# Substitutions in an antibody against a bacterial toxin

The target is a bacterial toxin: MYEWDEDKEARNRAKHRIGFSSVWQFEWDTAVYERDDRYDYGEERFRAFGYIGERPFCLVYTPRGENLRIISLRPMHEKEARRYGISKR

The starting antibody Fv, with heavy (HC) and light (LC) chains each numbered sequentially: VH: QVQLVQSGAEVKKPGASVKVSCKASGYTFNTFAISWVRQAPGQGIEWMGWIMANQGLTNYAQKVQGRVTMTTDRSTSTAYMDLRSLRSDDTAVYYCARIGFAIGVPPESPELKAVWGQGTTVTVSS VL: DVVMTQSPLSLPVTLGQPASISCRSSQSVTDSNGNSYLNWFQQRPGQSPRRLIYKNRPDPSGVPDRFSGSGSGTDFTLKISRVEAEDVGFYYCMQSYQTRYTFGGGTKVEIK

Structure prediction before any mutation:
Amino acid sequence: MYEWDEDKEARNRAKHRIGFSSVWQFEWDTAVYERDDRYDYGEERFRAFGYIGERPFCLVYTPRGENLRIISLRPMHEKEARRYGISKR
Amino acid sequence: QVQLVQSGAEVKKPGASVKVSCKASGYTFNTFAISWVRQAPGQGIEWMGWIMANQGLTNYAQKVQGRVTMTTDRSTSTAYMDLRSLRSDDTAVYYCARIGFAIGVPPESPELKAVWGQGTTVTVSS
Amino acid sequence: DVVMTQSPLSLPVTLGQPASISCRSSQSVTDSNGNSYLNWFQQRPGQSPRRLIYKNRPDPSGVPDRFSGSGSGTDFTLKISRVEAEDVGFYYCMQSYQTRYTFGGGTKVEIK
Repeated sequence: MYEWDEDKEARNRAKHRIGFSSVWQFEWDTAVYERDDRYDYGEERFRAFGYIGERPFCLVYTPRGENLRIISLRPMHEKEARRYGISKR
Repeated sequence: QVQLVQSGAEVKKPGASVKVSCKASGYTFNTFAISWVRQAPGQGIEWMGWIMANQGLTNYAQKVQGRVTMTTDRSTSTAYMDLRSLRSDDTAVYYCARIGFAIGVPPESPELKAVWGQGTTVTVSS
Repeated sequence: DVVMTQSPLSLPVTLGQPASISCRSSQSVTDSNGNSYLNWFQQRPGQSPRRLIYKNRPDPSGVPDRFSGSGSGTDFTLKISRVEAEDVGFYYCMQSYQTRYTFGGGTKVEIK
């Protein structure tokens, strides 16, 4: 159960060349998770680092009732991949 | 068959802590949220929070924020609720339940069937 | 947090007659697609709660046809078309639209 803002999805697609619907292929069971506590967003925000296919992605989301609200989805940077031990396969 | 089996009754003094366990079976534990609710004697149901089994994503009710920690052990498919600094008004039956969302499960999927633990009575008294 | 207000608090009923329980939320629990995140639970004496209505529809596990949910936005109703003796107990609405779930205060259903 995923939801998102359509304007944010369009901006993410333009910037990162991936649409939020790709989250249905995100591999949650092997993902590395981190609470995003850098700012007071007024809600809990999380990052998940995991695979879509053979590529590692950073997914930012927040729980909303029975849905996960998708905030951003992008390929992982090389520094992140090294830090979290997730590389191309 | 999907089951949630909780640990046994506890009697505690004010100021103590209690940790209730909830062992899940019959489904893919990692992708489902487990909610914890409680019901004081003669009172309604109070939601305490949920935890996603995959890596400990949590959300707590405002009333218990700061006193509760929910965790999971994925190797044993067990969820835990730890309530600290107990008061007499924490006396209740505590339930774990799979009544919330699951990651990557389509809407109206049969896998979203609600499941409740049998309840754990926690009594806080001098 | 979303405040859920149930009425009545106590509902004496006659076997075989209809019964209705109201639930009102302090803000909409219906999304832009028309999905209502409003649930109803039944709790018989001494038992764990049982979900009767999931997202304003009969629970996928199967529930007696006499139970139905209606409403949208902020106003919802649980209907029992013909009350049976086994329907005695407490009934709670719950919103799952927001991250923090909230329950209504409950309605006691008892036979006159």

Every complex described here is modeled, and every outcome is a prediction, not a measurement.

## 1. HC Phe101 to Lys

What happens when HC Phe101 becomes Lys? The substitution is predicted to be harmful. Phe101 lies against the target's Glu66 and Leu68, whereas with Lys the antibody cannot be placed reliably. A positive charge near a glutamate sounds attractive, but apparently does not make up for losing the ring.

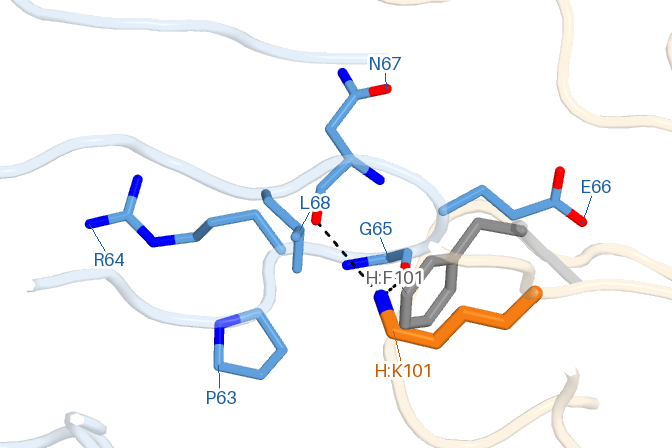
HC Phe101 (gray) to Lys (orange), with target residues Pro63 through Leu68 in blue. The close-ups each come from a single predicted structure, whose polar contacts are dashed; a bond that most other predictions lack is treated as absent in the text.

## 2. HC Phe101 to Thr

How does HC Phe101 to Thr compare with the start? This too is expected to be a weaker binder. Its placement is uncertain, and since Thr is uncharged, the shared problem is probably the loss of a broad nonpolar surface.

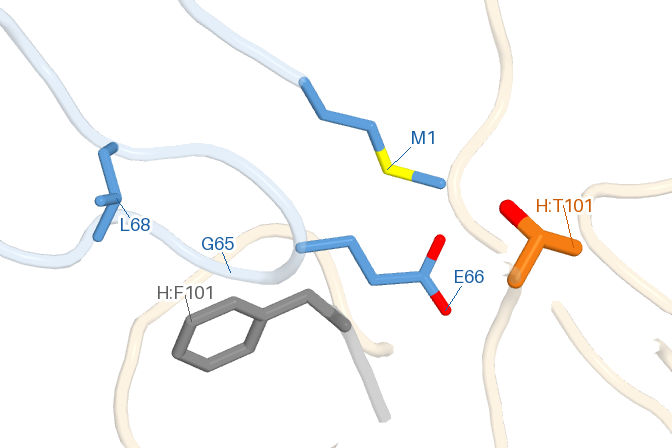
HC Phe101 to Thr, laid onto the earlier pose near target Glu66 and Leu68.

## 3. HC Asn54 to Gln

Does one extra methylene, HC Asn54 to Gln, matter? It is computed to be favorable. Asn only grazes the target's Trp28 and Tyr33, while Gln rests against both and hydrogen-bonds to the Trp28 backbone, presumably thanks to its longer reach. This becomes the working design.

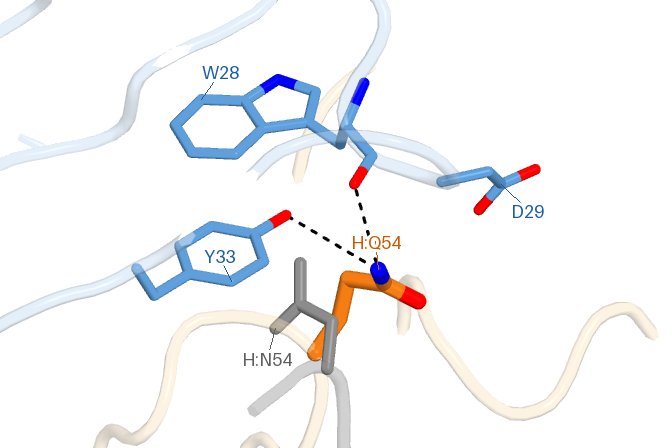
HC Asn54 to Gln beside target Trp28, Asp29 and Tyr33.

## 4. HC Ile103 to Val, LC Thr99 to Leu

What about HC Ile103 to Val together with LC Thr99 to Leu? The design is far less likely to bind, by the model. Ile103 contacts the target's Tyr2, Trp28 and Leu68, and Thr99 hydrogen-bonds to the backbone of target Gly65. Val trims nonpolar surface and Leu removes a hydroxyl, but no dependable complex emerges, and either could be responsible.

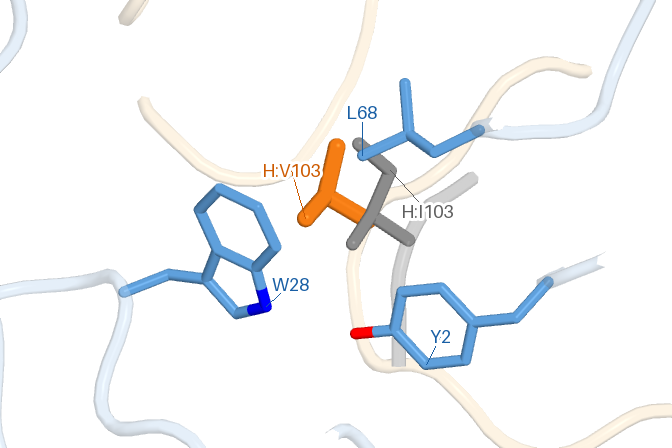
HC Ile103 to Val among target Tyr2, Trp28 and Leu68.

## 5. HC Gly104 to Ile

What does adding a side chain, HC Gly104 to Ile, do? It is predicted to be very harmful. Gly skims the target's Tyr2 and Trp24, and Ile merely skims its Trp28. The antibody shifts, and despite new LC contacts, HC Gln54 and Ala102 lose their hydrogen bonds to the target backbone. A branched, nonpolar residue may fit this part of CDR-H3 poorly.

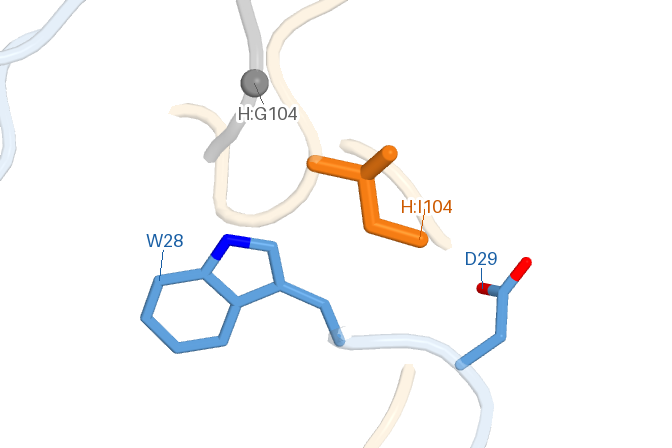
HC Gly104 to Ile near target Trp28 and Asp29, with the old binder laid onto the new pose.

## 6. LC Tyr97 to Glu

How does an acid fare, as in LC Tyr97 to Glu? The result is expected to be a weaker binder. Both residues only brush the target's Arg64 and Gly65, and Glu forms no salt bridge with the arginine. The contacts leave the decline unexplained.

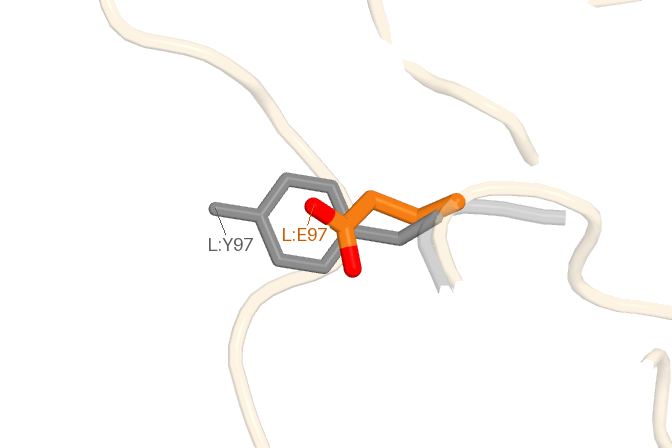
LC Tyr97 to Glu, with no target residue close enough to draw.

## 7. HC Gly104 to Glu, HC Pro107 to Lys

What if CDR-H3 gains charges through HC Gly104 to Glu and HC Pro107 to Lys? The pair is computed to be strongly unfavorable. Gly104 sits near the target's Tyr2 and Trp24, and Pro107 leans on its Met1, but the variant has no trustworthy placement. Charges may suit these largely nonpolar neighbors badly, or the loop may change shape.

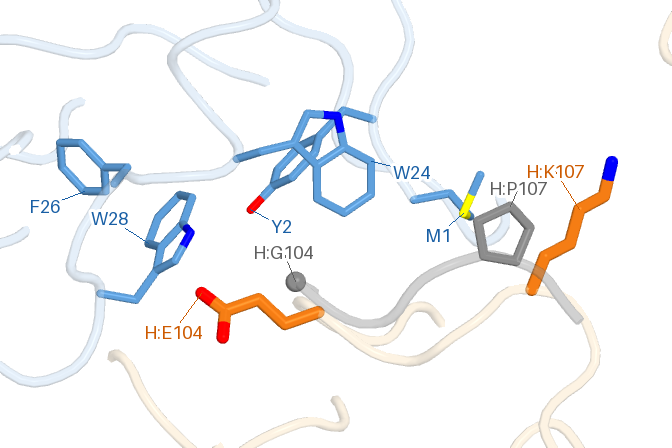
HC Gly104 to Glu and Pro107 to Lys near target Met1, Tyr2, Trp24 and Trp28.

## 8. HC Leu57 to Ala, LC Tyr97 to Phe

What follows from HC Leu57 to Ala plus LC Tyr97 to Phe? Binding is less likely, by the model. Leu57 touches the target's Phe46 and Pro63, while Ala reaches only Phe46. Phe97 stays at the margin, and HC Gln54 loses its bond to target Trp28. Thinner packing is a plausible cause, though neither substitution is tested alone.

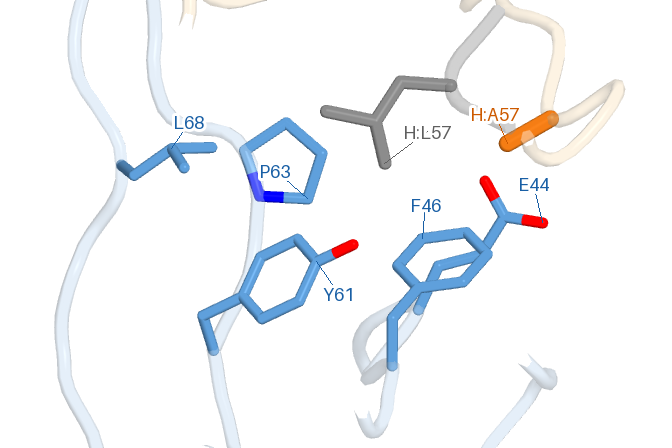
HC Leu57 to Ala near target Phe46, Tyr61 and Pro63.

## 9. HC Phe101 to Tyr, HC Ala102 to Tyr

How do HC Phe101 to Tyr and HC Ala102 to Tyr behave together? They are predicted to be very harmful. In the working design, Phe101 meets the target's Glu66 and Asn67, and Ala102 bonds backbone to backbone with its Met1. The variant's arrangement is uncertain, so crowding by the added hydroxyl or ring is only a guess.

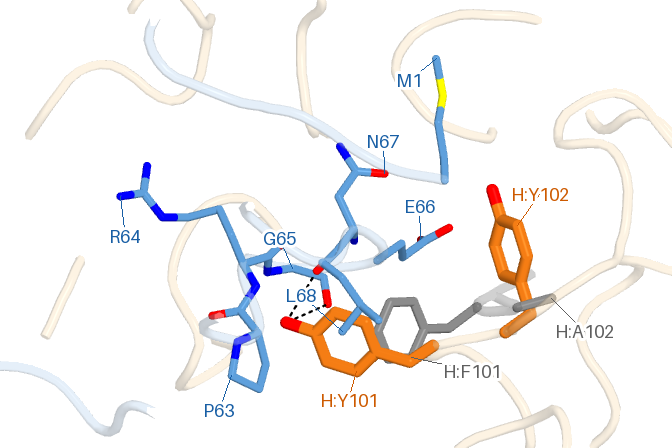
HC Phe101 and Ala102 to Tyr beside target Met1 and Pro63 through Leu68.

## 10. LC Tyr37 to Lys, LC Tyr54 to Gln

And LC Tyr37 to Lys with LC Tyr54 to Gln? A much weaker binder is expected. Tyr37 hydrogen-bonds to target Asn67, while the framework residue Tyr54 both bonds to and rests on target Glu66. The replacements yield no credible complex, perhaps because flexible chains cannot position polar groups as the rings do.

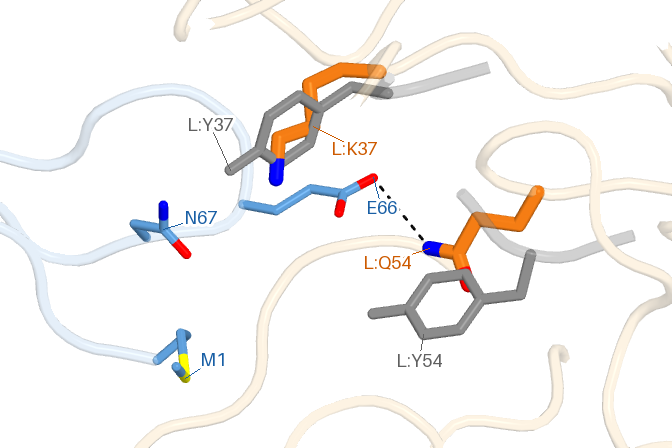
LC Tyr37 to Lys and Tyr54 to Gln near target Met1, Glu66 and Asn67.

## 11. LC Ser96 to Tyr

What does LC Ser96 to Tyr change? It is predicted to be helpful. Like Ser, Tyr hydrogen-bonds to target Glu66, but it also lies against target Gly65 and pairs backbones with it. The antibody shifts, bringing HC Trp50 and Met52 onto target Phe46, although HC Gln54 loses its bond to target Trp28. The gains seem to outweigh the losses, and Tyr96 joins the working design.

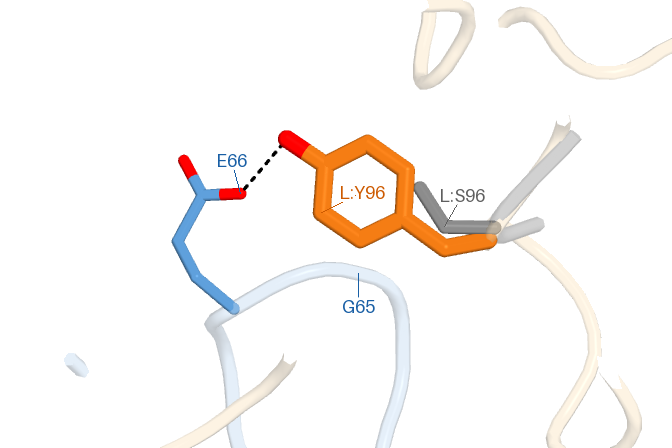
LC Ser96 to Tyr at target Gly65 and Glu66, with the old binder laid onto the new pose.

## 12. LC Tyr37 to Leu, LC Tyr97 to Gly

What comes of LC Tyr37 to Leu and LC Tyr97 to Gly? The combination is computed to be unfavorable. Leu37 preserves the contact with target Gly65, but Gly97 hardly reaches target Arg64, against which Tyr97 rests. That lost packing may matter, although Leu37 could contribute too.

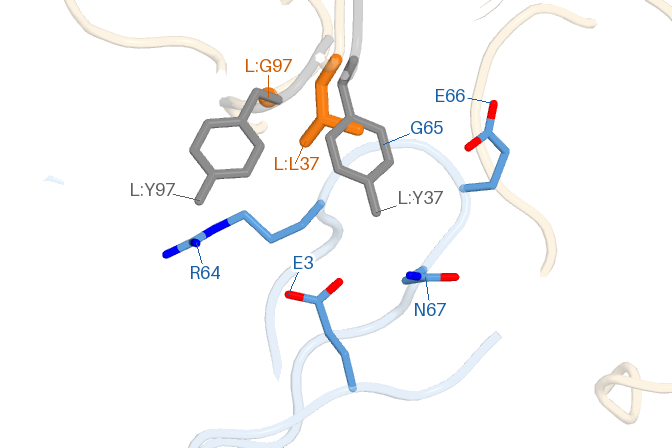
LC Tyr37 to Leu and Tyr97 to Gly near target Glu3, Arg64 and Gly65.

## 13. LC Tyr96 to Gly

What if only backbone remains, with LC Tyr96 to Gly? By the model, binding becomes far less likely. The backbone bond to target Gly65 survives, but the packing there and the bond to target Glu66 disappear. New polar contacts from CDR-L1 do not compensate, which suggests that the Tyr side chain itself matters.

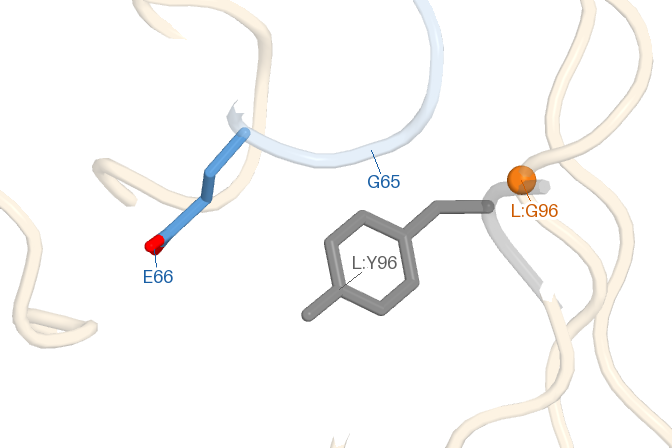
LC Tyr96 to Gly at target Gly65 and Glu66.

## 14. HC Thr31 to Tyr

How does HC Thr31 to Tyr, in CDR-H1, fare? It is predicted to be harmless, with no real gain. Thr has no consistent contact and Tyr just grazes target Asp29, so the position seems peripheral. The working design keeps Thr.

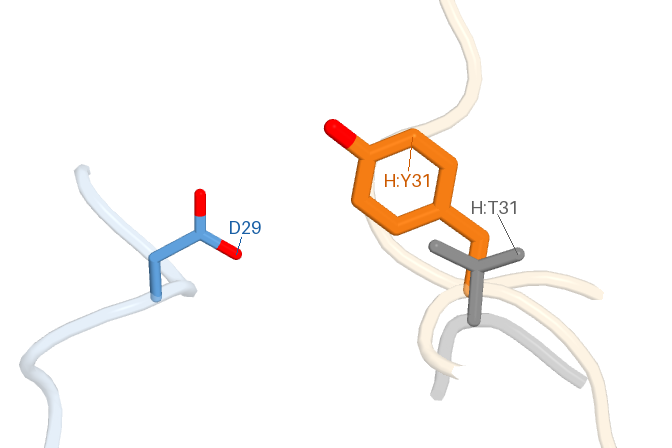
HC Thr31 to Tyr near target Asp29.

## 15. HC Thr58 to Ala, HC Gly104 to Asn

What about HC Thr58 to Ala with HC Gly104 to Asn? This is expected to be a stronger binder, and both enter the working design. Position 58 bonds to target Arg35 through its backbone either way. Gly104 offers target Tyr2 a backbone hydrogen bond, while Asn bonds to Tyr2 and also lies against target Trp28. HC Gln54 regains its bond to that tryptophan's backbone. The contacts point toward Asn, but cannot separate its effect from that of Ala58.

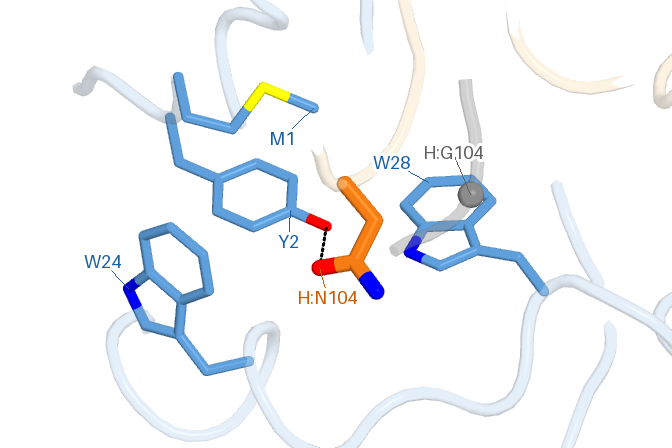
HC Gly104 to Asn near target Tyr2 and Trp28, with the old binder laid onto the new pose.

## 16. HC Ala102 to Leu

What does enlarging HC Ala102 to Leu do? It is computed to be unfavorable. Ala lightly touches the target's Met1, Glu66 and Leu68. Leu gains a backbone bond with Glu66, but HC Gln54 and Gln55 lose their bonds to target Asp29 and Tyr61, respectively. Bulk here may disturb the fit of CDR-H2.

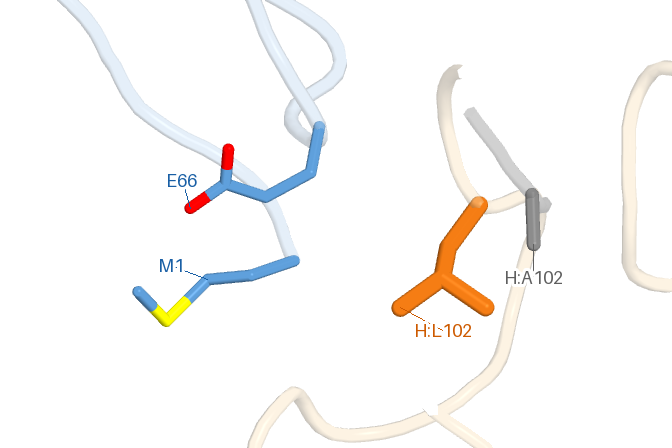
HC Ala102 to Leu near target Met1 and Glu66.

## 17. LC Thr99 to Leu

What does LC Thr99 to Leu do alone? It is predicted to be very harmful. Thr contacts the target's Glu44 and Pro63, and Leu adds its Phe46, yet LC Tyr37 and Tyr97 lose their bonds to target Glu3 and Arg64. These changes hardly explain so large a decline. The same substitution may also have hurt design 4.

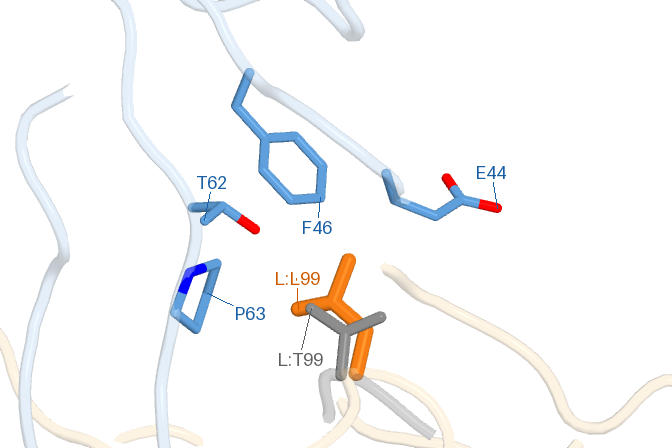
LC Thr99 to Leu near target Glu44, Phe46 and Pro63.

## What this target wants

The best is design 15, carrying HC Asn54 to Gln, Thr58 to Ala and Gly104 to Asn, plus LC Ser96 to Tyr. It is expected to be a much stronger binder than the start, with moderate confidence in its modeled interface.

Its sequence is: VH: QVQLVQSGAEVKKPGASVKVSCKASGYTFNTFAISWVRQAPGQGIEWMGWIMAQQGLANYAQKVQGRVTMTTDRSTSTAYMDLRSLRSDDTAVYYCARIGFAINVPPESPELKAVWGQGTTVTVSS VL: DVVMTQSPLSLPVTLGQPASISCRSSQSVTDSNGNSYLNWFQQRPGQSPRRLIYKNRPDPSGVPDRFSGSGSGTDFTLKISRVEAEDVGFYYCMQYYQTRYTFGGGTKVEIK

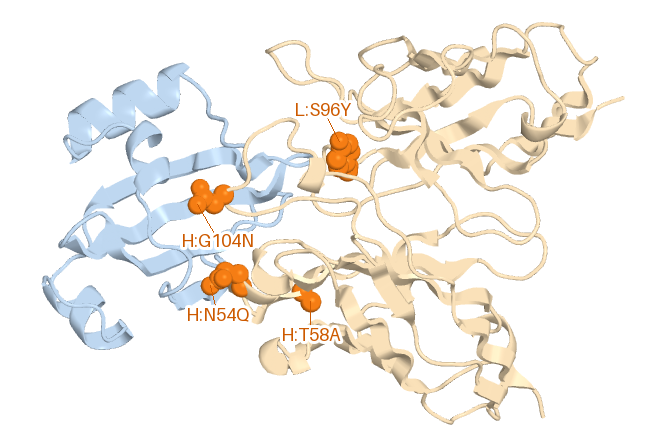
The final complex, with the target pale blue, the binder pale orange and substituted side chains as orange spheres.

The predictions favor aromatic residues around the target's Pro63 to Leu68 stretch. The evidence is clearest for HC Phe101 and LC Tyr96, extends to LC Tyr97, and rests on paired substitutions for LC Tyr37 and Tyr54. Near target Tyr2, Trp28 and Tyr33, they favor neutral amides that both pack and hydrogen-bond: HC Gln54 and probably HC Asn104. HC Trp50, Leu57 and Ile103 supply nonpolar contact with the target's Phe46, Pro63, Trp28 and Leu68.

They also favor keeping HC Ala102 and LC Thr99 small. They argue against removing the interface rings, placing Ile at HC position 104, or introducing the charges tried in CDR-H3 and CDR-L3.